# A nanobody against a maleylpyruvate isomerase metal-binding domain

The site on this Chloroflexota protein, a mycothiol-dependent maleylpyruvate isomerase metal-binding domain-containing protein, poses a problem of mixed chemistry. Aromatic and aliphatic side chains lie among acidic ones, so a binder has to cover greasy surface without leaving carboxylates stripped of water and unpaired. Everything said here about structure and binding comes from computational prediction, and none of it is measured.

Target sequence: MLPPFCGKRLNHARPRRPDDDWCTAGVCGYWSVREIVAHLASFEYALVDALGVARGSPVGPHLADLLRDGQAYNDAQVRARLGLSPAEALAEYQAVHAQTMELAAALPASLFYNTGFLLAYGSEYDLEDFIAYTFYGHKREHAAQIMVFRDAIRR

Starting nanobody sequence: QVQLVEYGGGSVQAGGYLRLSCVASGSTGSIFRMGWYRQAPGKERELVASIYRGGITIYADSVKGRFTISRDNAKNTVYLQMNSLKPEDTAVYYCAATLRRRLWTTYWGQGTQVTVSS

This is the structural model for those sequences.
């Protein structure tokens, strides 16, 4: 049975659409653009959890799983989303990203700079450090991979 | 960008011991977590033991009390002392590392075979 949406186009005779490029493997390892977006959405959920920790909540399940075993987290989170179309994957990312922005905007500024907010991450590091690398740097890296891919298919 | 090299694998009889080491090189300054995984034929890779930057350790239930993970920060080396070895410990053992600045990426060593004969 073909994958629900990204199992290569169902009808090769039709013109190639921009969304078909989202399902082309090999943009990051074996991942397509859709899988990269699914992976980034899973990290937005981990950011929701990290914002909660900064406000005094216990470590939530996405963040806990990521910190315990990042490879298993990536694999499970992407696998859970293989049934999503590119549009659905993008919509999920956008929705959880809006949530993280709303939560971050509501967080008192001082709580970004409390070192040791997440002890497993390190007692000398704060939420600002965590966000800078795990979300900003992370997204920049994957954006660069997508740009290289798009440049290659336009040639 | 981190390279991991495992040492110390080999064959022993049940009840014996081995010490594995894993030397990290490259951009090692922000290692968040190092650990050992193993994969027996026909099974999924499983976590054996991890040590976090702050010294917190975790162990799989199957190895608690028999295996000890430790770290030499000056040498960027993690060790796995394996005592009271059993035939079910037979597997390829992999070193793994995660950098604080790249939590989305796991770096793996090449693996070293451990064989425990009865």
């Amino acid at each position: 049975m073909l994958p629900p949406f990204c199992g290569k186009r169902l009808n090769h005779a039709r013109p190639r659409r921009p969304d078909d490029d989202w399902c082309t493997a090999g943009v990051c390892g074996y991942w397509s653009v859709r899988e990269i977006v699914a992976h980034l959405a899973s990290f937005e959920y981990a950011l929701v959890d990290a914002l909660g920790v900064a406000r005094g909540s216990p470590v939530g399940p996405h963040l806990a799983d990521l910190l315990r075993d990042g490879q298993a987290y990536n694999d499970a989170q992407v696998r859970a989303r293989l049934g999503l179309s590119p549009a659905e994957a993008l919509a999920e990312y956008q929705a959880v990203h809006a949530q993280t922005m709303e939560l971050a905007a509501a967080l008192p500024a001082s709580l970004f700079y409390n070192t040791g907010f997440l002890l497993a991450y390190g007692s000398e590091y704060d939420l600002e450090d965590f966000i800078a690398y795990t979300f900003y740097g992370h997204k920049r890296e994957h954006a660069a991979q997508i740009m290289v891919f798009r440049d290659a298919i336009r040639r | 960008q981190v390279q991991l090299v495992e040492y110390g694998g080999g064959s022993v009889q049940a009840g014996g011991y081995l010490r594995l080491s894993c030397v990290a090189s490259g951009s090692t300054g922000s290692i968040f977590r190092m650990g050992w995984y193993r994969q027996a034929p026909g099974k999924e890779r499983e976590l054996v033991a991890s040590i976090y930057r702050g010294g917190i350790t975790i162990y799989a239930d199957s190895v608690k009390g028999r295996f000890t993970i430790s770290r030499d920060n000056a040498k960027n080396t993690v060790y796995l002392q394996m005592n009271s070895l059993k035939p079910e410990d037979t597997a390829v053992y992999y070193c793994a590392a995660t950098l604080r600045r790249r939590l989305w990426t796991t770096y793996w060593g090449q693996g070293t075979q451990v064989t425990v004969s009865s």

Residues are numbered sequentially along each chain, without an antibody numbering scheme. In the starting model, the nanobody's CDR3 places Leu103 and Trp104 against the target's helices, preceded by arginines at 100, 101 and 102. CDR1 and CDR2 reach the target's Leu67 and Arg68 and the region from Ala120 to Tyr125. Each mutant is built from the running best and compared with it.

## CDR2 and the flank of CDR3

The first mutant combines Tyr52Phe and Arg53Ser in CDR2 with Thr105Asp in CDR3, and predicted affinity increases. Tyr52 hydrogen-bonds to the backbone of the target's Leu67, whereas Phe52, lacking the hydroxyl, packs against Arg68. Ser53 gives up the arginine's salt bridge with Glu124 and its contact with Tyr125. Asp105 brings a negative charge near the target's Glu141, where threonine has no steady partner.

These changes hardly explain a gain, although the binder's Arg33 does acquire a salt bridge with the target's Asp69, and Arg101 takes over Asp129 from Arg100. No single mutation can be credited, and all three carry forward.

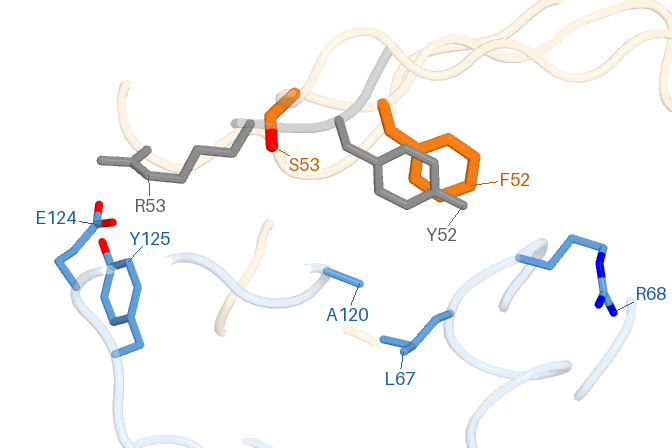
Tyr52Phe and Arg53Ser near the target's Leu67, Arg68, Glu124 and Tyr125, with old side chains in gray, new ones in orange and target residues in blue. Here and below, any dashes link polar atoms that lie close in one sampled model; the text goes by what most predictions agree on, which may be fewer bonds.

## Position 100 and the Tyr121 to Tyr125 stretch

With Arg100Lys in CDR3, predicted affinity increases. Both side chains lie against the target's Tyr121 and Tyr125 and hydrogen-bond to the backbone of Tyr121. The lysine adds a hydrogen bond from its own backbone to Tyr121 and a salt bridge with Glu124, which Ser53 leaves free. Next door, the binder's Arg101 trades its Asp129 bridge for a hydrogen bond to Tyr133. Lysine probably suits this spot because its methylenes can rest on the rings while its compact amine reaches the acid. This mutant becomes the running best.

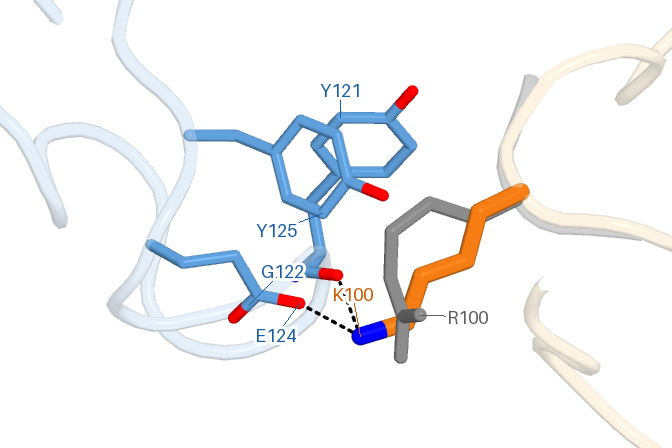
Arg100Lys beside the target's Tyr121, Glu124 and Tyr125.

Lys100Pro decreases predicted affinity. Proline still touches both target tyrosines, but it has neither a charge nor a backbone NH, and the Glu124 bridge and this position's hydrogen bonds to Tyr121 disappear. The binder's Arg101 picks up bonds to Tyr121 and Asp129, apparently without making up the loss. Covering the rings seems to be only part of the job, so lysine stays.

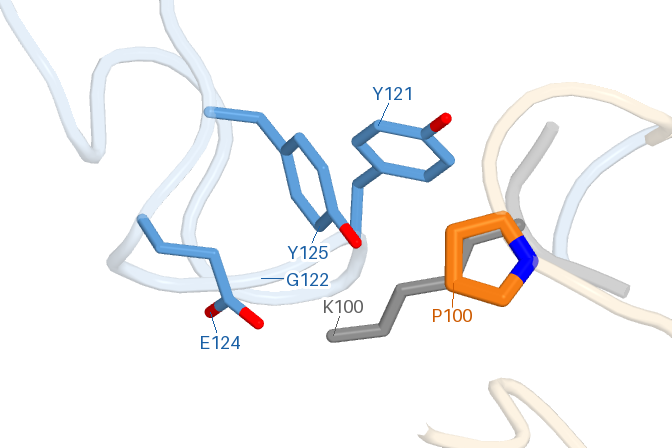
Lys100Pro with the target's Tyr121, Glu124 and Tyr125.

Next, Lys100Arg is paired with Asp105Tyr, and predicted affinity decreases. Arginine keeps the tyrosine packing and the hydrogen bonds to Tyr121 but does not bridge to the target's Glu124. Tyr105 removes the like charge near Glu141 and finds no lasting contact of its own. The result fits the earlier preference for lysine, though the share due to Tyr105 is unknown. Neither mutation is kept.

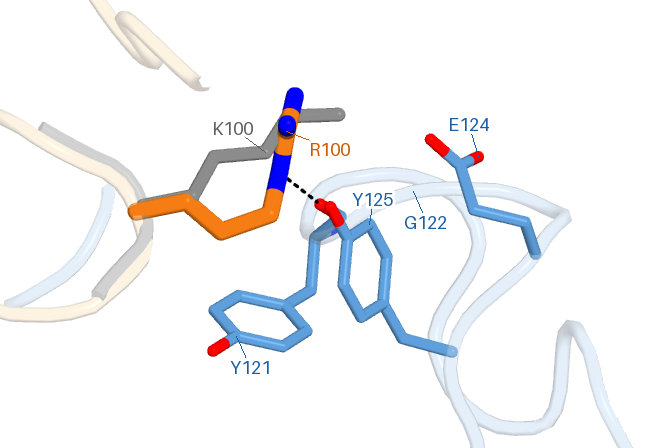
Lys100Arg against the target's Tyr121, Glu124 and Tyr125.

## The tip of CDR3 and the target's helices

Trp104Phe causes a large decrease in predicted affinity. The tryptophan packs against the target's Phe43, Thr134, His138 and Glu141, hydrogen-bonds to Glu141, and holds Asn74 through its backbone. The mutant cannot be placed reliably on the target, so its own contacts are unknown. Phenylalanine is smaller and lacks the indole NH, which suggests that this partly polar pocket needs the larger ring, its hydrogen-bond donor, or both.

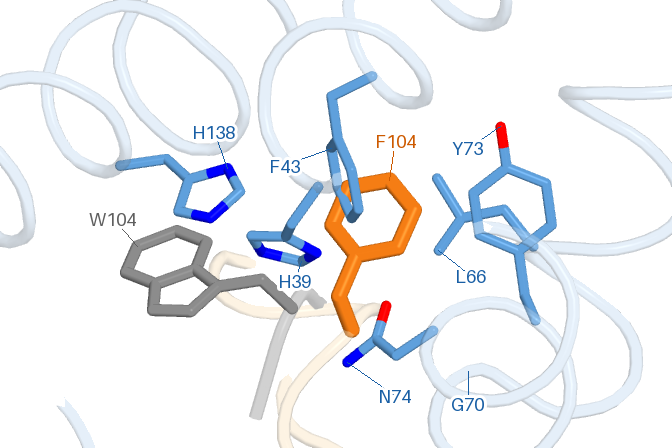
Trp104Phe, laid onto the earlier design's pose, near the target's Phe43, Asn74 and His138.

One residue earlier, Leu103Gln also decreases predicted affinity sharply. Leucine sits among the target's Tyr121, Phe130 and Thr134, while the glutamine mutant yields no trustworthy binding geometry. The likely reason is that an amide would shed its water in largely nonpolar surroundings and get little in return. Leu103 and Trp104 both remain.

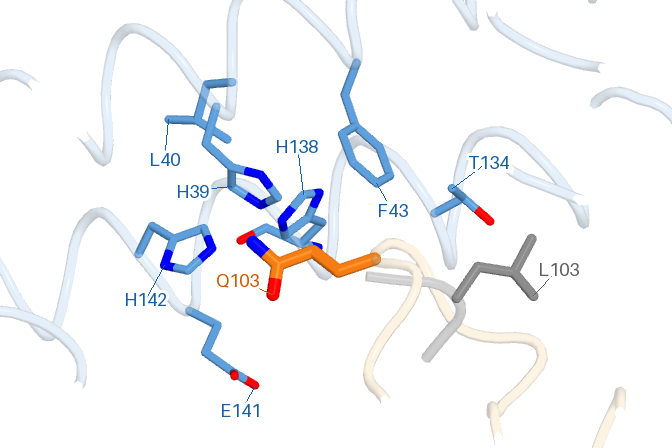
Leu103Gln, superimposed on the earlier design's pose, with the target's Phe43, Thr134, His138 and Glu141.

## CDR1, CDR2 and the CDR3 pocket

When Phe32Tyr and Arg33Tyr in CDR1 are combined with Thr106Ile in CDR3, predicted affinity decreases steeply. In the running best, Phe32 rests on the target's Leu67, Arg33 pairs with Asp69, and Thr106 only grazes Gln71. The triple mutant has no dependable pose and is set aside. Tyrosine cannot replace the charge of Arg33, which makes that mutation a suspect, but the three effects cannot be separated.

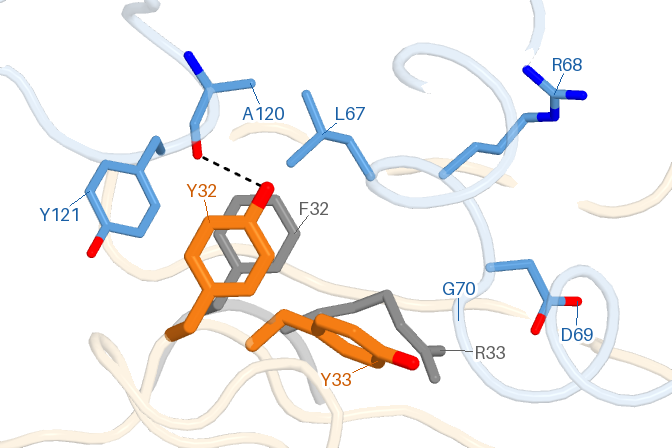
Phe32Tyr and Arg33Tyr near the target's Leu67, Arg68, Asp69 and Tyr121.

For Thr57Leu in CDR2, predicted affinity increases. Neither residue holds a steady contact with the target, so the effect is presumably indirect. Elsewhere, the binder's Phe32 now packs on the target's Tyr121, and Arg101 gains a backbone hydrogen bond to Tyr121 and contact with Tyr125. Meanwhile Lys100 loses its hydrogen bonds to Tyr121 but keeps Glu124, hinting that the salt bridge matters more. Leu57 joins the running best.

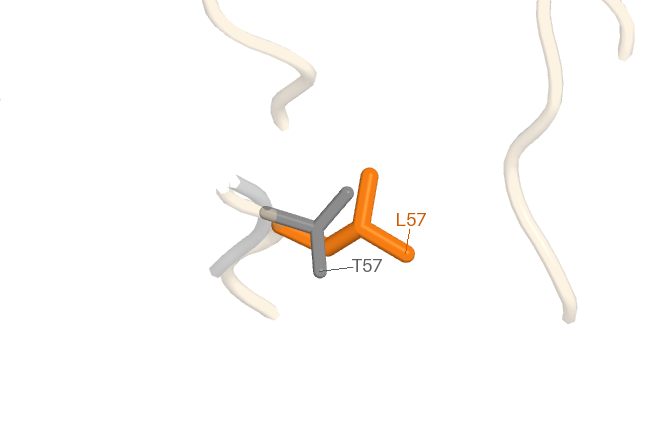
Thr57Leu, with no target residue close enough to be drawn.

The combination of Arg33Asn, Leu103Lys and Trp104Phe brings a large decrease in predicted affinity, and no convincing complex forms. It removes the charge that pairs with the target's Asp69, puts a charge where leucine meets Tyr121 and Phe130, and shrinks the ring beside Phe43 and His138. Since Trp104Phe is very damaging alone, this rejected mutant says little about the other two mutations.

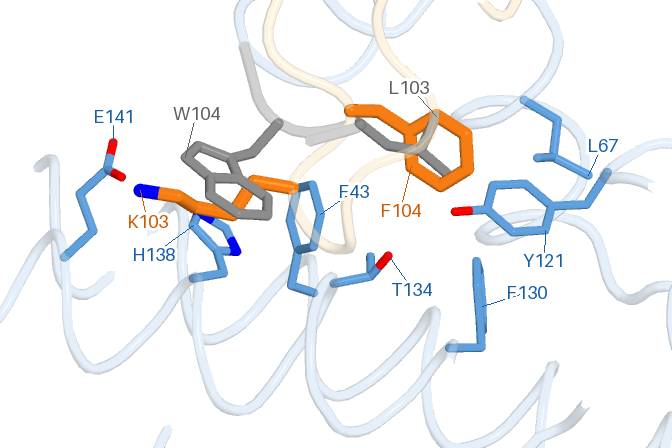
Trp104Phe and Leu103Lys, laid onto the earlier design's pose, among the target's Phe43, Tyr121, Phe130 and His138.

On its own, Phe32Tyr leaves predicted affinity essentially unchanged. The ring still packs on the target's Leu67 and Tyr121, and the tyrosine adds a hydrogen bond to the backbone of Leu67. That bond may do no more than repay the cost of desolvating the hydroxyl. Phe32 is retained, and suspicion for the earlier triple mutant's decrease shifts toward Arg33Tyr or Thr106Ile.

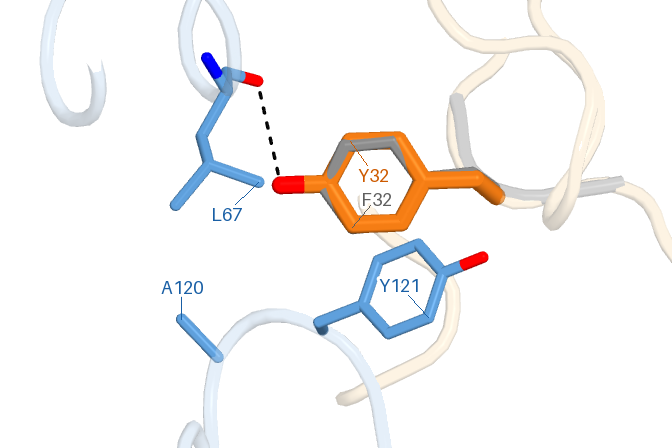
Phe32Tyr beside the target's Leu67, Ala120 and Tyr121.

Predicted affinity decreases heavily with Leu103Trp plus Trp104Thr, which effectively moves the indole back by one residue. The mutant has no reliable placement and is dropped. Threonine is presumably too small to span the target's Phe43, Tyr133 and His138, and tryptophan may crowd the leucine's space beside Phe130. A tryptophan somewhere at the loop tip does not appear to be enough.

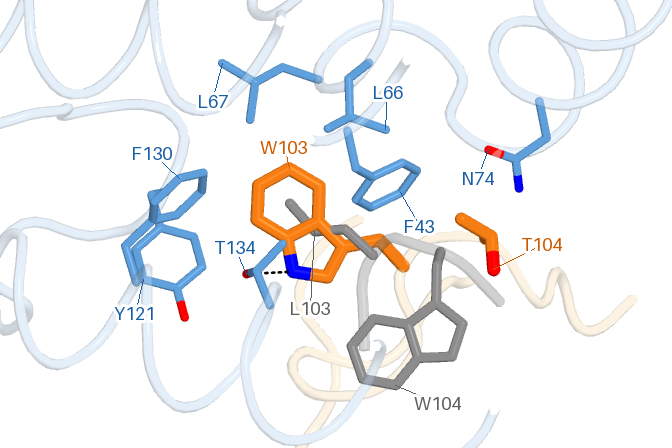
Trp104Thr and Leu103Trp with the target's Phe43, Asn74, Tyr121, Phe130 and Thr134.

Phe32Ala produces a large decrease in predicted affinity, again without a well-defined pose. A methyl group could hardly cover the target's Leu67 and Tyr121 as the phenyl ring does. Given that tyrosine is tolerated, the useful feature here is probably the ring's bulk, and Phe32 stays.

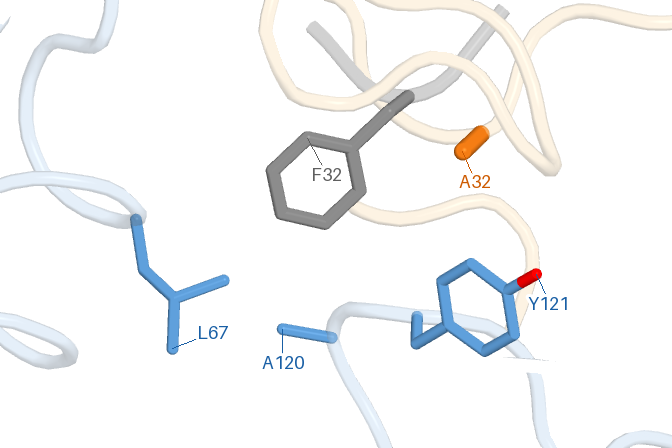
Phe32Ala next to the target's Leu67, Ala120 and Tyr121.

With Met34Thr in CDR1 and Ile56Leu in CDR2, predicted affinity increases. Neither position touches the target consistently, before or after. The binder's Arg33, however, regains a hydrogen bond to the backbone of the target's Arg68, and Leu103 extends its packing to Leu66. A small adjustment in how the loops sit could account for this, but it cannot be assigned to either mutation. Both carry forward.

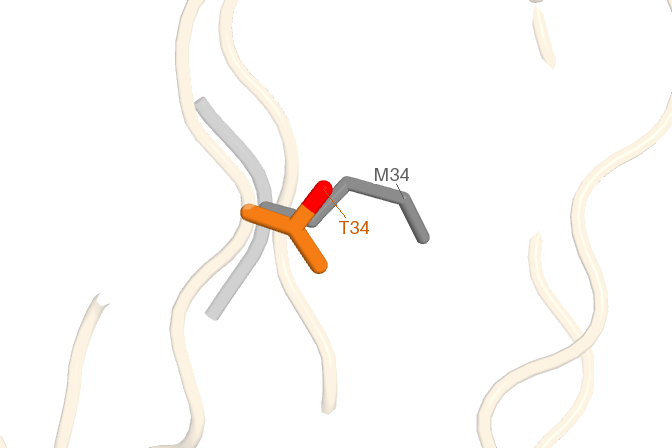
Met34Thr, with no target residue near enough to appear.

## The basic residues of CDR3 and their neighbors

Arg101Lys together with Leu103Ile decreases predicted affinity greatly. Lys101 keeps contact with the target's Tyr133 but loses Tyr125, the backbone hydrogen bond to Tyr121 and the Asp129 bridge. Ile103 holds Leu66, Phe130 and Thr134 but lets go of Tyr121. Farther away, the binder's Arg33 parts from Asp69 and Phe52 from Arg68. Charge and hydrophobicity are conserved, so side-chain shape probably matters at one or both positions. The running best is unchanged.

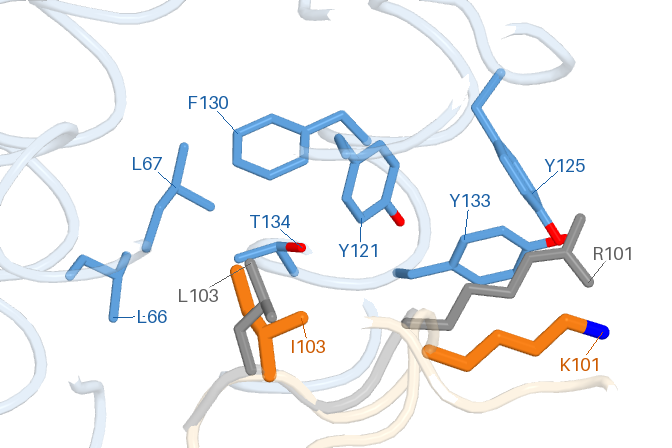
Leu103Ile and Arg101Lys among the target's Leu66, Tyr121, Tyr125, Phe130 and Tyr133.

Phe52Leu, Lys100Arg and Thr106Asn together give a large decrease in predicted affinity. Leu52 contacts the target's Ala120 instead of Arg68. Arg100 hydrogen-bonds to Tyr125 and the Tyr121 backbone but once more misses Glu124, and Asn106 adds a hydrogen bond to Gln71. The new bonds apparently do not offset the losses, which extend to the binder's Arg101 leaving Tyr121 and Tyr125 and Leu103 leaving Thr134. The cause cannot be pinned on one mutation, and none is kept.

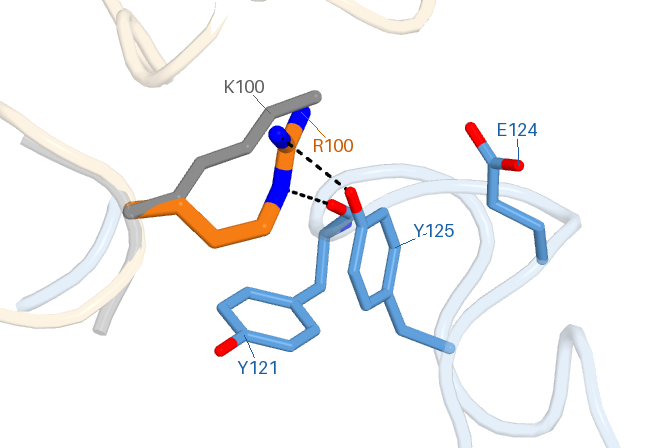
Lys100Arg alongside the target's Tyr121, Glu124 and Tyr125.

## The interface as a whole

The best design overall carries Met34Thr, Tyr52Phe, Arg53Ser, Ile56Leu, Thr57Leu, Arg100Lys and Thr105Asp. Its predicted affinity is far higher than the starting nanobody's, and its interface is modelled with confidence.

Final nanobody sequence: QVQLVEYGGGSVQAGGYLRLSCVASGSTGSIFRTGWYRQAPGKERELVASIFSGGLLIYADSVKGRFTISRDNAKNTVYLQMNSLKPEDTAVYYCAATLKRRLWDTYWGQGTQVTVSS

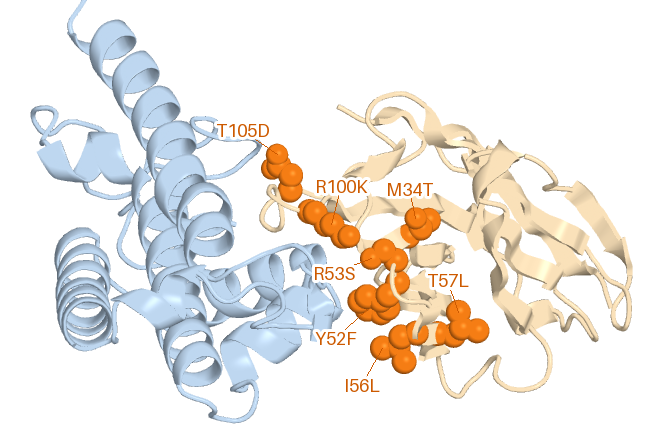
The whole final complex, with the target in pale blue, the binder in pale orange and the side chains that differ from the start as orange spheres.

The predictions favor a nonpolar center built from three binder positions: tryptophan at 104 against the target's Phe43, His138 and Glu141, leucine at 103 against Leu66, Tyr121 and Phe130, and phenylalanine or tyrosine at 32 over Leu67 and Tyr121. Around these they favor positive charges matched to the target's acids. Lysine at 100 reaches Glu124 and is preferred to arginine or proline. Arg33 pairs with Asp69, Arg101 with Asp129 and Arg102 with Glu141, though none of these arginines is tested alone.

The changes to avoid are a smaller ring at 104, a polar side chain at 103 and loss of the ring at 32, and extra hydrogen bonds are no guarantee of a gain. Positions without steady target contact, such as 34, 56 and 57, are worth varying, since the predictions suggest they can influence how the contacting loops sit.